Shaping an antibody Fv against cytochrome c biogenesis protein CcdA

The starting design is an antibody Fv whose heavy chain (HC) and light chain (LC) sit across helices and adjoining loops of the bacterial cytochrome c biogenesis protein CcdA. All structures and binding outcomes here are computed predictions, with no affinity measurements behind them.

Target sequence: MTDYIVVFVTAGSEKEGEKIAQALLKEKLAACVNIVPGLKSVFRWKGKISTEEEVLLMIKTKDGLFEKLKKRVIELHGYEVPEIIALGILAGYEKYLDWLGKETR

Starting design: VH: QVQLQQSGPGLVKPSQTLSLTCGISGDSISNEDSVWNWLRQSPSRGLEWLGRTFGDDPDVNDYAVSMKSRITINPDTSRNQFSLQLNSVTPEDTAVYYCARTLDYYDDEYYNAFEVWGRGTLVTVSS VL: QSVLTQPPSASGTPGQRVTISCSGSSSDYTIKIVNWYQQVPGKPPKLLIYYNDKRPSGVSDRFSGSKSGTSASLAISGLQSEDEADYYCEALDIDLDEWVFGGGTKLTVL

Structure prediction before any mutation:
């Protein structure tokens, strides 16, 4: 397991996703954010199954930056309870991971 | 127990650079959980946030959009302080300037608030 | 111009409950996280309420905050003469990623 993670954040629009991505990159809380449009989210809310069109952010960063990243996403996100979850990167190309480390705090 | 001590001249001529310093006691400027801010207050504009530094890399500093072209905030780890420089001042920059700390990280219910403030420095820009 | 609108003044008599509102400048503007500050003349602002309704250590439980949609409210119960001060709300403008303060409310204790 590397010291790097991928953080998934769901945004309500591509514009919102771009705003969040720019802030995280500017502050070096992330090295890269992939913005994946066309997300169909199906979930249970207040006893009903709902469907929404959203955007997925795939955020690459260090494990140690997760709490600061989470705080910034919460501050900037339009949702009261945004989806923010992390997965550990088991392995990666060493030069890419080196770049990831250099481009983050 | 954290205290912020401000210093700097109270009078600056138009077109010159306003320079202020905020010394820190009871915390380290390099504390990764702390964020160091400059604000100002005037009768005409009220309280305004100017920018912040995270204490080490000035490239990640955030500045208010209206100030970006004129402002620099510099951390100084050797003196445990941070400074404000505001270039090309006009009389509209006359205000009481404050430094303040926010915390960048708390356990599970944290968010940013200006919890510790310096006492303020009145800076008059007068022709 | 302030993005956050507060009444310029408020008043009450000792023992009363007073509320001070803070609202976004448009009906679509969402205030997500709001902080409140008290400022006694000649002194810096003092943090009173953070994260909508939380009190820092040392702040009396007479002060409470709440938030609903595009507006937030500071309530002061059991009004005392020392509560006479200016009160500011503050929030993050999520479009600009900048901290914004309300214009302030001067509270007079009659």
């Amino acid at each position: 397991m590397t010291d790097y993670i991928v953080v998934f954040v769901t945004a309500g629009s591509e514009k919102e996703g771009e705003k969040i991505a720019q802030a995280l990159l500017k502050e070096k809380l992330a090295a890269c954010v992939n913005i994946v449009p066309g997300l169909k989210s199906v979930f249970r809310w207040k006893g009903k199954i709902s469907t929404e069109e959203e955007v997925l952010l795939m955020i690459k960063t260090k494990d140690g930056l997760f709490e600061k990243l989470k705080k910034r996403v919460i501050e900037l996100h339009g949702y009261e309870v945004p989806e923010i979850i992390a997965l550990g990167i088991l392995a990666g190309y060493e030069k890419y991971l080196d770049w990831l480390g250099k481009e983050t705090r | 127990q954290v205290q912020l001590q401000q210093s700097g001249p109270g009078l600056v001529k138009p077109s010159q650079t306003l320079s202020l310093t905020c010394g820190i006691s009871g915390d380290s400027i390099s504390n990764e959980d702390s964020v160091w801010n400059w604000l100002r207050q005037s009768p005409s504009r009220g309280l305004e946030w100017l920018g912040r530094t995270f204490g080490d890399d000035p490239d990640v500093n955030d500045y208010a959009v209206s100030m970006k072209s004129r402002i620099t905030i510099n951390p100084d780890t050797s003196r445990n302080q941070f400074s404000l420089q505001l270039n090309s001042v006009t009389p509209e920059d006359t205000a009481v300037y404050y430094c303040a700390r926010t915390l960048d990280y708390y356990d599970d219910e944290y968010y940013n608030a200006f919890e510790v403030w310096g006492r303020g420095t009145l800076v008059t820009v007068s022709s | 111009q302030s993005v956050l609108t507060q009444p310029p003044s408020a008043s009450g008599t000792p023992g009363q409950r007073v509320t001070i509102s803070c609202s976004g400048s448009s009906s679509d503007y969402t205030i997500k996280i709001v902080n409140w500050y008290q400022q006694v003349p000649g002194k810096p602002p003092k943090l009173l309420i953070y994260y909508n309704d939380k009190r820092p250590s040392g702040v009396s439980d007479r002060f409470s905050g709440s938030k609903s949609g595009t507006s937030a409210s500071l309530a002061i119960s059991g009004l005392q003469s020392e509560d006479e001060a200016d009160y500011y709300c503050e929030a993050l403008d999520i479009d600009l990623d900048e901290w914004v303060f309300g214009g302030g409310t001067k509270l007079t204790v009659l």

Numbering runs sequentially along each chain and follows no antibody scheme. Binder residues carry HC or LC, and unlabelled residues belong to the target.

The third HC loop lies against a target helix, where HC Asp104 forms salt bridges with Lys68 and Lys71. Farther along that helix, LC Leu92 rests against Glu75 and LC Asp97 pairs with Arg72, while LC Lys32 hydrogen-bonds to the backbone of Ile74, His77 and Tyr79. The second HC loop covers Lys26, Glu27, Lys28 and Arg105. Each mutant is made from, and compared with, the best design so far, called the parent sequence.

HC R52N+Y111F outperforms the starting design in silico and becomes the parent sequence. HC Asn52 gives up a salt bridge to Glu27 but removes a positive charge from beside Arg72. HC Tyr111 only grazes Lys71, whereas phenylalanine, lacking the hydroxyl, settles against Lys71 and Glu75. Either reduced repulsion or closer packing could explain the result.

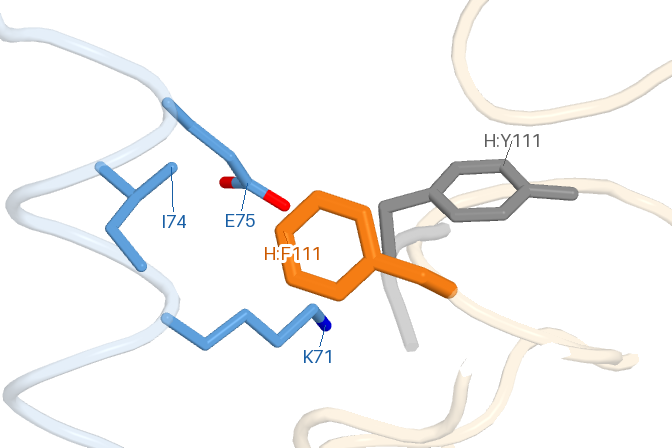
HC Y111F beside Lys71, Ile74 and Glu75, with the old side chain gray, the new one orange and target residues blue. Throughout, dashed lines are the polar contacts of just the one model drawn; the description keeps to bonds found in a majority of the models.

With HC F54P+D59Y, predicted affinity falls sharply. In the parent sequence, HC Phe54 lies against Arg105 and the backbone of HC Asp59 hydrogen-bonds to Lys26. The mutant cannot be placed reliably, so its contacts are unknown. Proline removes an aromatic face and restricts the backbone, which may unsettle this loop.

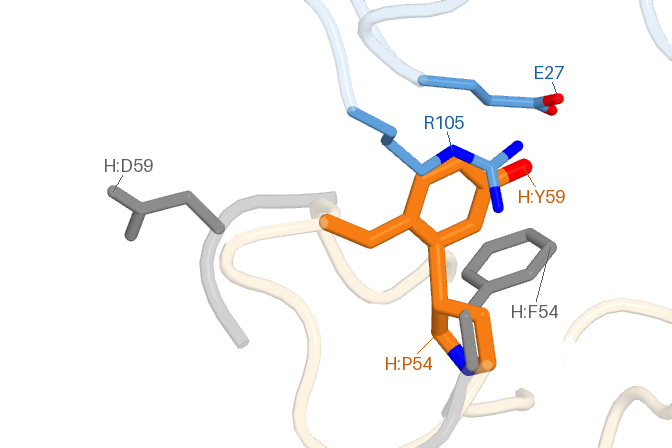
HC F54P+D59Y laid onto the earlier design's pose, near Glu27 and Arg105.

HC D59E+Y105K+F111Y with LC I94L ranks lower. HC Glu59 gains a salt bridge to Lys28, and HC Lys105 brushes Lys71 much as the tyrosine does. However, HC Tyr111 loses the packing against Glu75, and LC Leu94 keeps Leu76 but drops a backbone hydrogen bond to Lys19. These losses may outweigh the new charge pair.

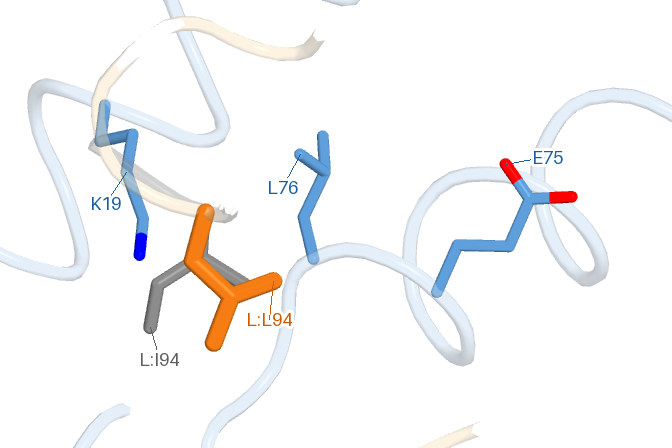
LC I94L with Lys19, Glu75 and Leu76.

HC F54Y+F111E brings a large predicted loss, and no dependable binding geometry emerges. The first mutation adds a hydroxyl to the ring that meets Arg105. The second replaces the ring lying against Lys71 and Glu75 with a carboxylate, which plausibly sacrifices packing and repels Glu75.

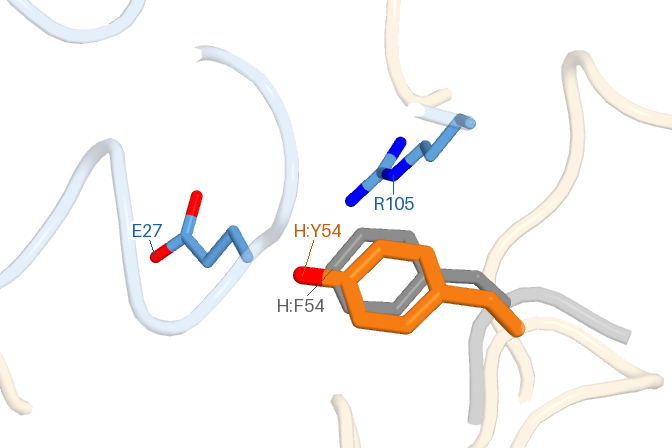
HC F54Y near Glu27 and Arg105.

Combining HC V60S with LC D97E makes predicted affinity decrease steeply. HC Val60 rests against Glu27 and Lys28, while LC Asp97 pairs with Arg72 and contacts Leu76. The mutant's placement is uncertain, but serine offers less nonpolar surface, and the longer glutamate may fit poorly beside Arg72.

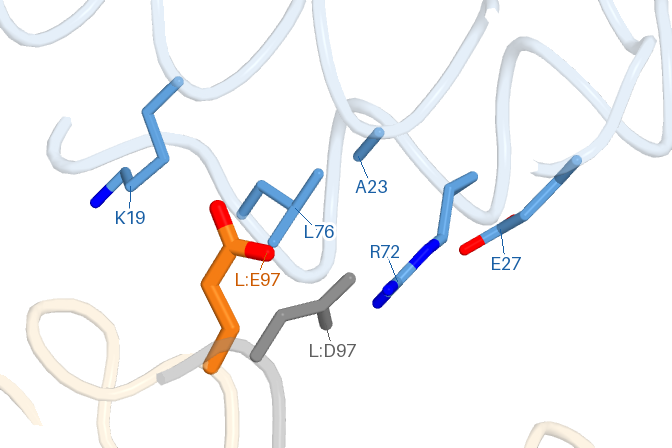
LC D97E among Lys19, Ala23, Glu27, Arg72 and Leu76.

With HC V60I+Y106Q, predicted affinity rises, and both mutations are carried forward. HC Ile60, a carbon larger than valine, retains Glu27 and Lys28 and also reaches Arg105. HC Gln106 trades the tyrosine's glancing contacts with Lys71 and Ile74 for packing against Glu67, and HC Phe111 now meets Ile74. A closer fit in either loop could be responsible.

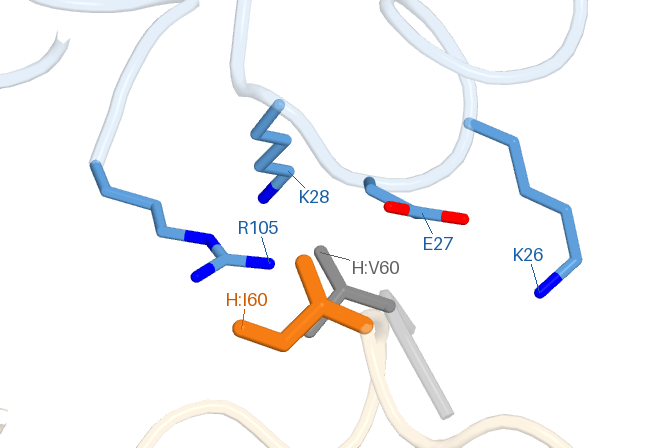
HC V60I beside Lys26, Glu27, Lys28 and Arg105.

HC N112R with LC I94P ranks far lower. HC Asn112 has no lasting contact in the parent sequence, while arginine forms a salt bridge with Glu75 but approaches the positive Arg72. LC Pro94 loses the isoleucine's packing against Leu76 and its backbone hydrogen bond to Lys19. In this setting, the new bridge apparently cannot offset those costs.

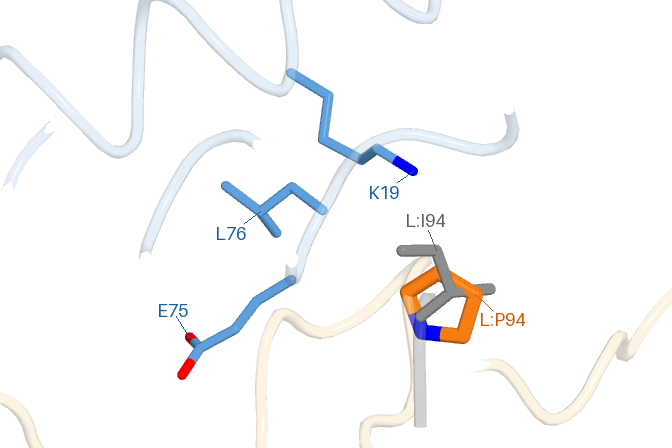
LC I94P near Lys19, Glu75 and Leu76.

HC N52R+N112R with LC I94P+W99R ranks higher and becomes the parent sequence. HC Arg112 now bridges Glu27 as well as Glu75 and lies along Arg72 despite their shared charge. HC Arg52 recovers its bridge to Glu27, and HC Phe54 gains contact there too. LC Pro94 only skims Lys19 and Leu76, and LC Arg99 loses the tryptophan's contact with Glu75.

This mutant differs from the preceding one only by HC N52R and LC W99R, so one or both account for the reversal. Removing the bulky tryptophan may let HC Arg112 settle between the glutamates, although no mutant tests that alone.

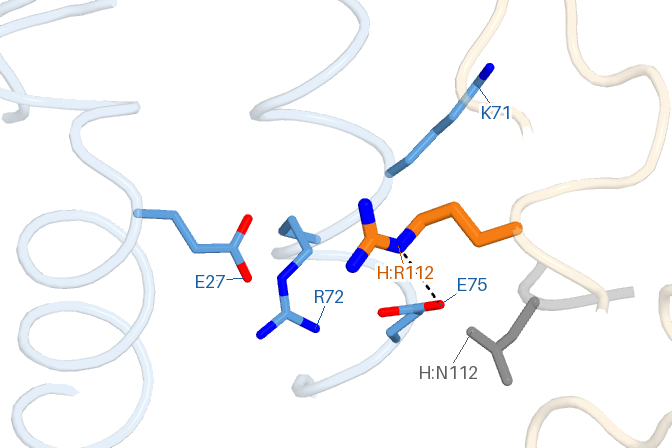
HC N112R among Glu27, Lys71, Arg72 and Glu75.

HC D57E+Q106I underperforms in silico. HC Glu57 preserves the salt bridge to Lys28 and adds packing against Lys28 and Arg105, while HC Asp56 gains a bridge to Arg105. HC Ile106, however, makes only faint contact with Glu67 and Lys71. A branched nonpolar side chain may suit this charged patch less well than glutamine.

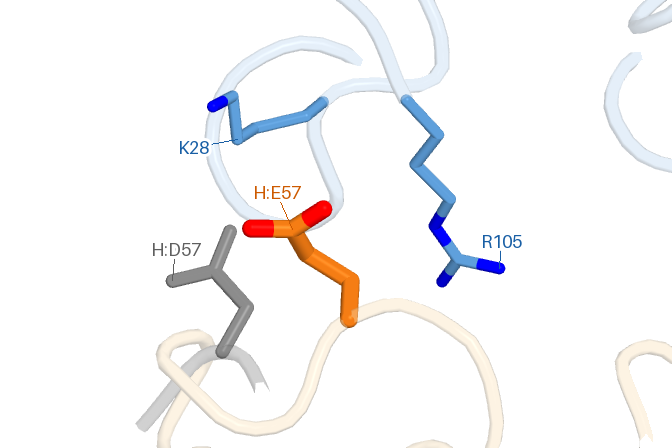
HC D57E with Lys28 and Arg105.

For HC D33M+I60Q+D104S+Y105P, the predicted loss is large. The salt bridges from HC Asp33 to Lys68 and HC Asp104 to Lys71 disappear, as does the backbone hydrogen bond from HC Tyr105 to Lys71. HC Gln60 leaves the isoleucine's patch and merely grazes Lys26. The Fv shifts and finds other contacts, suggesting that some of the replaced residues hold it in register.

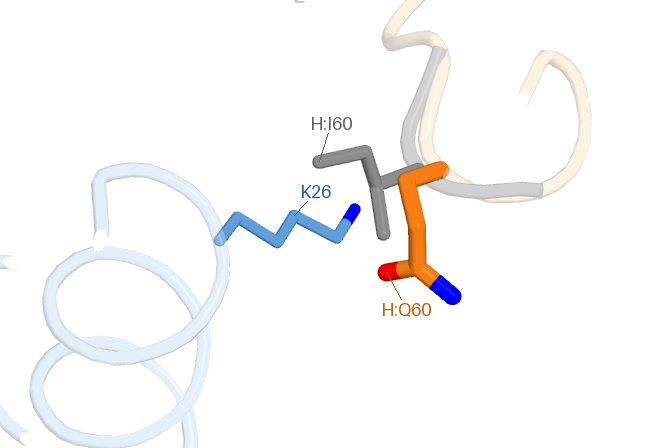
HC I60Q near Lys26, with the old binder laid onto the new pose.

LC L92G+P94E underperforms badly in silico and yields no trustworthy pose. LC Leu92 covers Glu75 and Leu76 in the parent sequence, whereas LC Pro94 hardly engages the target. Glycine removes the leucine's packing surface and may loosen the loop, though the added negative charge could also contribute.

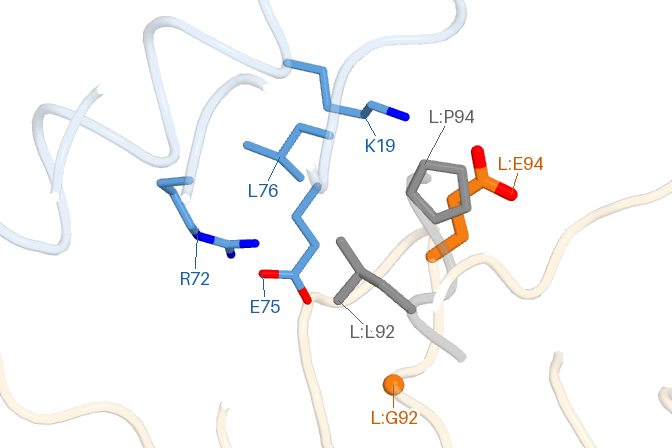
LC L92G+P94E beside Lys19, Arg72, Glu75 and Leu76.

HC D33L+F54H+F111T with LC L92I ranks much lower. HC Leu33 cannot form the salt bridge to Lys68. HC His54 lets go of Glu27 and Arg105, HC Thr111 lets go of Lys71 and Ile74, and LC Ile92 keeps Glu75 but loses Leu76. With contacts thinning so widely, no single mutation can be blamed.

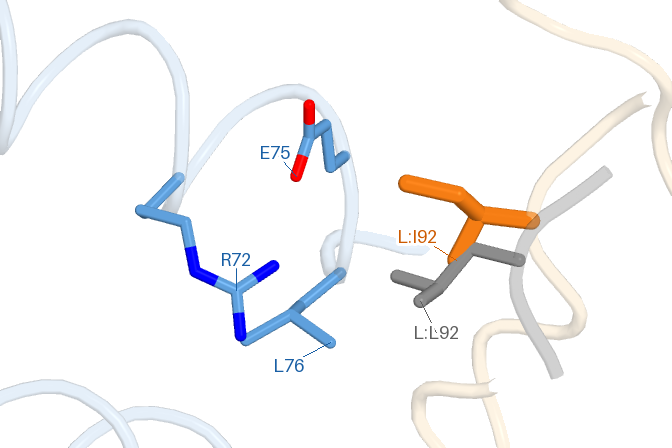
LC L92I with Arg72, Glu75 and Leu76.

When HC D33Y+I60V joins LC D95S+D97T, predicted affinity falls steeply. The mutations remove the carboxylates that pair HC Asp33 with Lys68, LC Asp95 with Lys19 and LC Asp97 with Arg72, and they shorten HC Ile60. Poorer charge matching is a reasonable explanation, but the modelled complex is too uncertain to show new contacts.

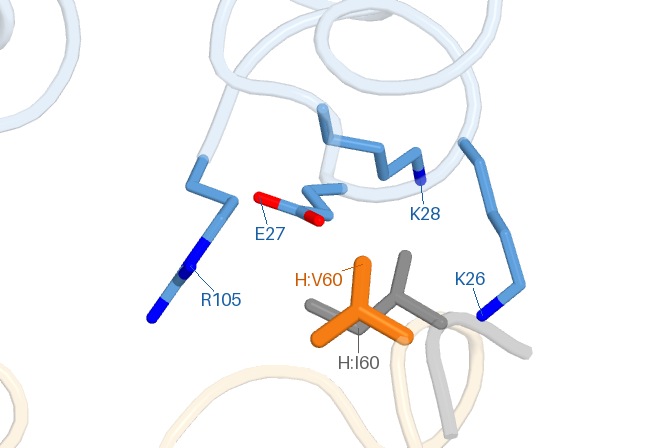
HC I60V near Lys26, Glu27, Lys28 and Arg105.

LC K32R+D97E produces a large predicted loss. LC Arg32 keeps the lysine's hydrogen bonds, but its packing moves from Ile74 toward Gly78 and Tyr79. LC Glu97 touches Lys19 and Leu76 and no longer pairs with Arg72. The bridges from LC Lys67 to Glu80 and LC Asp95 to Lys19 also vanish. Both mutations conserve charge, so side-chain length and shape seem to matter here.

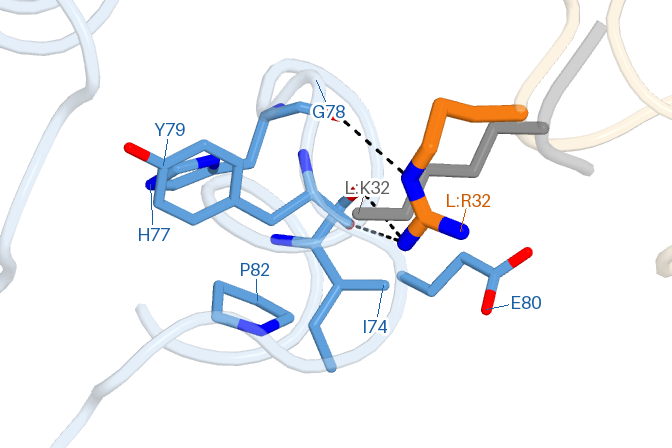
LC K32R beside Ile74, His77, Gly78, Tyr79 and Glu80.

With HC R52H+Y105W+R112Q and LC K32R, predicted affinity decreases greatly. HC His52 and HC Gln112 give up the arginines' salt bridges at Glu27 and Glu75, and HC Trp105 loses the backbone hydrogen bond to Lys71. LC Arg32 again keeps its hydrogen bonds but loses packing against Ile74, and here Glu80 as well. Leaving the glutamates without their partners probably contributes.

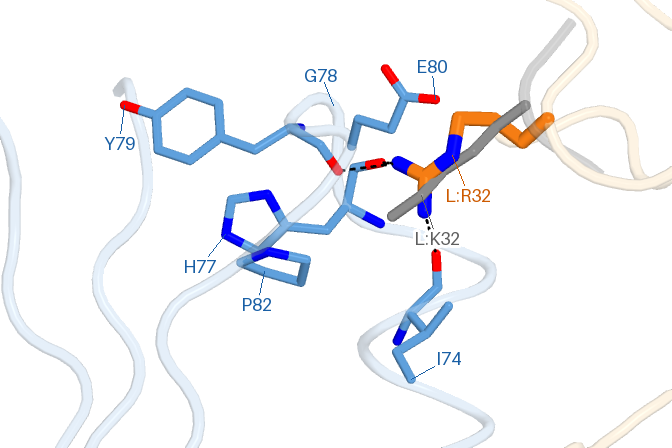
LC K32R with Ile74, His77, Tyr79, Glu80 and Pro82.

HC D57P+D107G+F111Y with LC L92F ranks far lower. HC Pro57 forfeits the bridge to Lys28, HC Gly107 loses a backbone hydrogen bond to Lys71, and HC Tyr111 keeps Lys71 but loses Ile74. LC Phe92 retains the leucine's contacts, yet the LC bridges to Lys19 and Glu80 break. Proline and glycine may also alter the shapes of their loops.

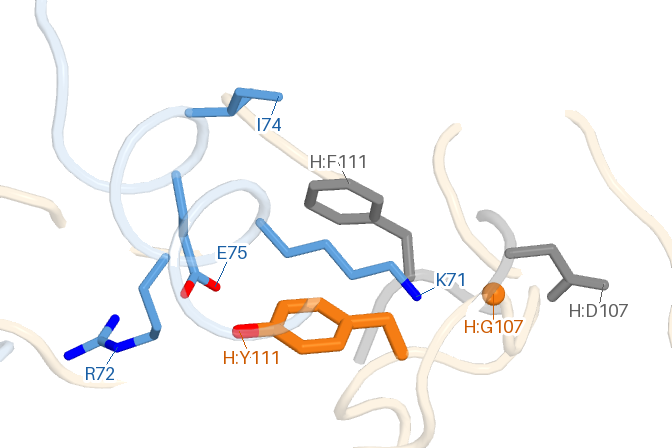
HC D107G+F111Y near Lys71, Arg72, Ile74 and Glu75.

HC F54M+D57E+Y105F with LC I33L underperforms in silico by a wide margin. HC Met54 keeps Arg105 but loses Glu27. Otherwise little moves: HC Glu57 still pairs with Lys28, the HC Phe105 backbone still bonds to Lys71, and LC Leu33 still meets Glu75. The contacts do not explain so large a drop.

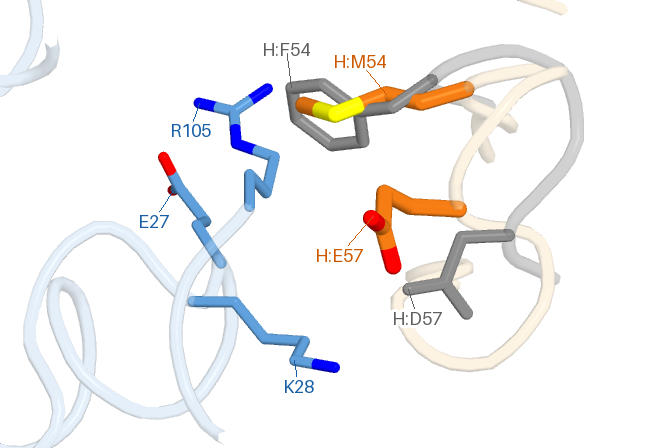
HC F54M+D57E beside Glu27, Lys28 and Arg105.

The best design overall carries HC V60I+Y106Q+Y111F+N112R and LC I94P+W99R, with HC Arg52 restored. It ranks far higher than the starting design, and its interface is predicted with moderate confidence.

Final design: VH: QVQLQQSGPGLVKPSQTLSLTCGISGDSISNEDSVWNWLRQSPSRGLEWLGRTFGDDPDINDYAVSMKSRITINPDTSRNQFSLQLNSVTPEDTAVYYCARTLDYQDDEYFRAFEVWGRGTLVTVSS VL: QSVLTQPPSASGTPGQRVTISCSGSSSDYTIKIVNWYQQVPGKPPKLLIYYNDKRPSGVSDRFSGSKSGTSASLAISGLQSEDEADYYCEALDPDLDERVFGGGTKLTVL

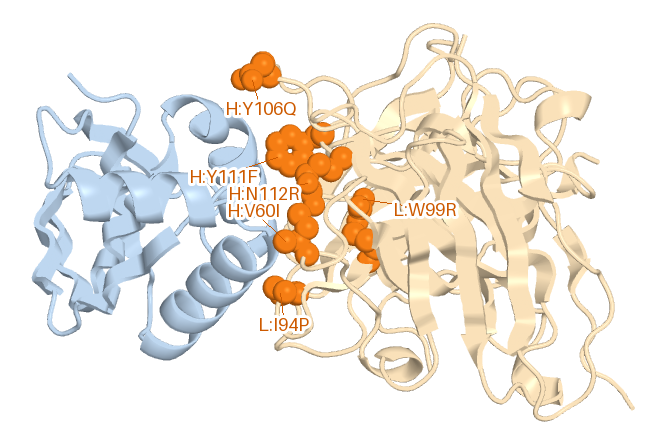
The final complex, with the target pale blue, the binder pale orange and side chains that differ from the start as orange spheres.

Against this target, the predictions favor a binder that matches a patchwork of charges. Aspartates at HC 33, 57, 62 and 104 meet Lys68, Lys28, Lys26 and Lys71, respectively, and those at LC 95 and 97 meet Lys19 and Arg72. Lysines at LC 32 and 67 engage the backbone at the helix end and Glu80. Arginine at HC 112 spans Glu27 and Glu75, but it is favored only in the design that also has arginines at HC 52 and LC 99.

Between these charges, the predictions favor closely fitted side chains: phenylalanine at HC 54 and isoleucine at HC 60 against Glu27 and Arg105, phenylalanine at HC 111 against Lys71 and Ile74, glutamine at HC 106 against Glu67, and leucine at LC 92 against Glu75 and Leu76. Because every mutant combines mutations, these preferences are inferences. The changes to avoid are those that accompany predicted losses: removing the paired aspartates, putting small or polar residues in place of the nonpolar ones, introducing proline into the contacting HC loops, and lengthening HC Asp57, LC Asp97 or LC Lys32, even when the charge stays the same.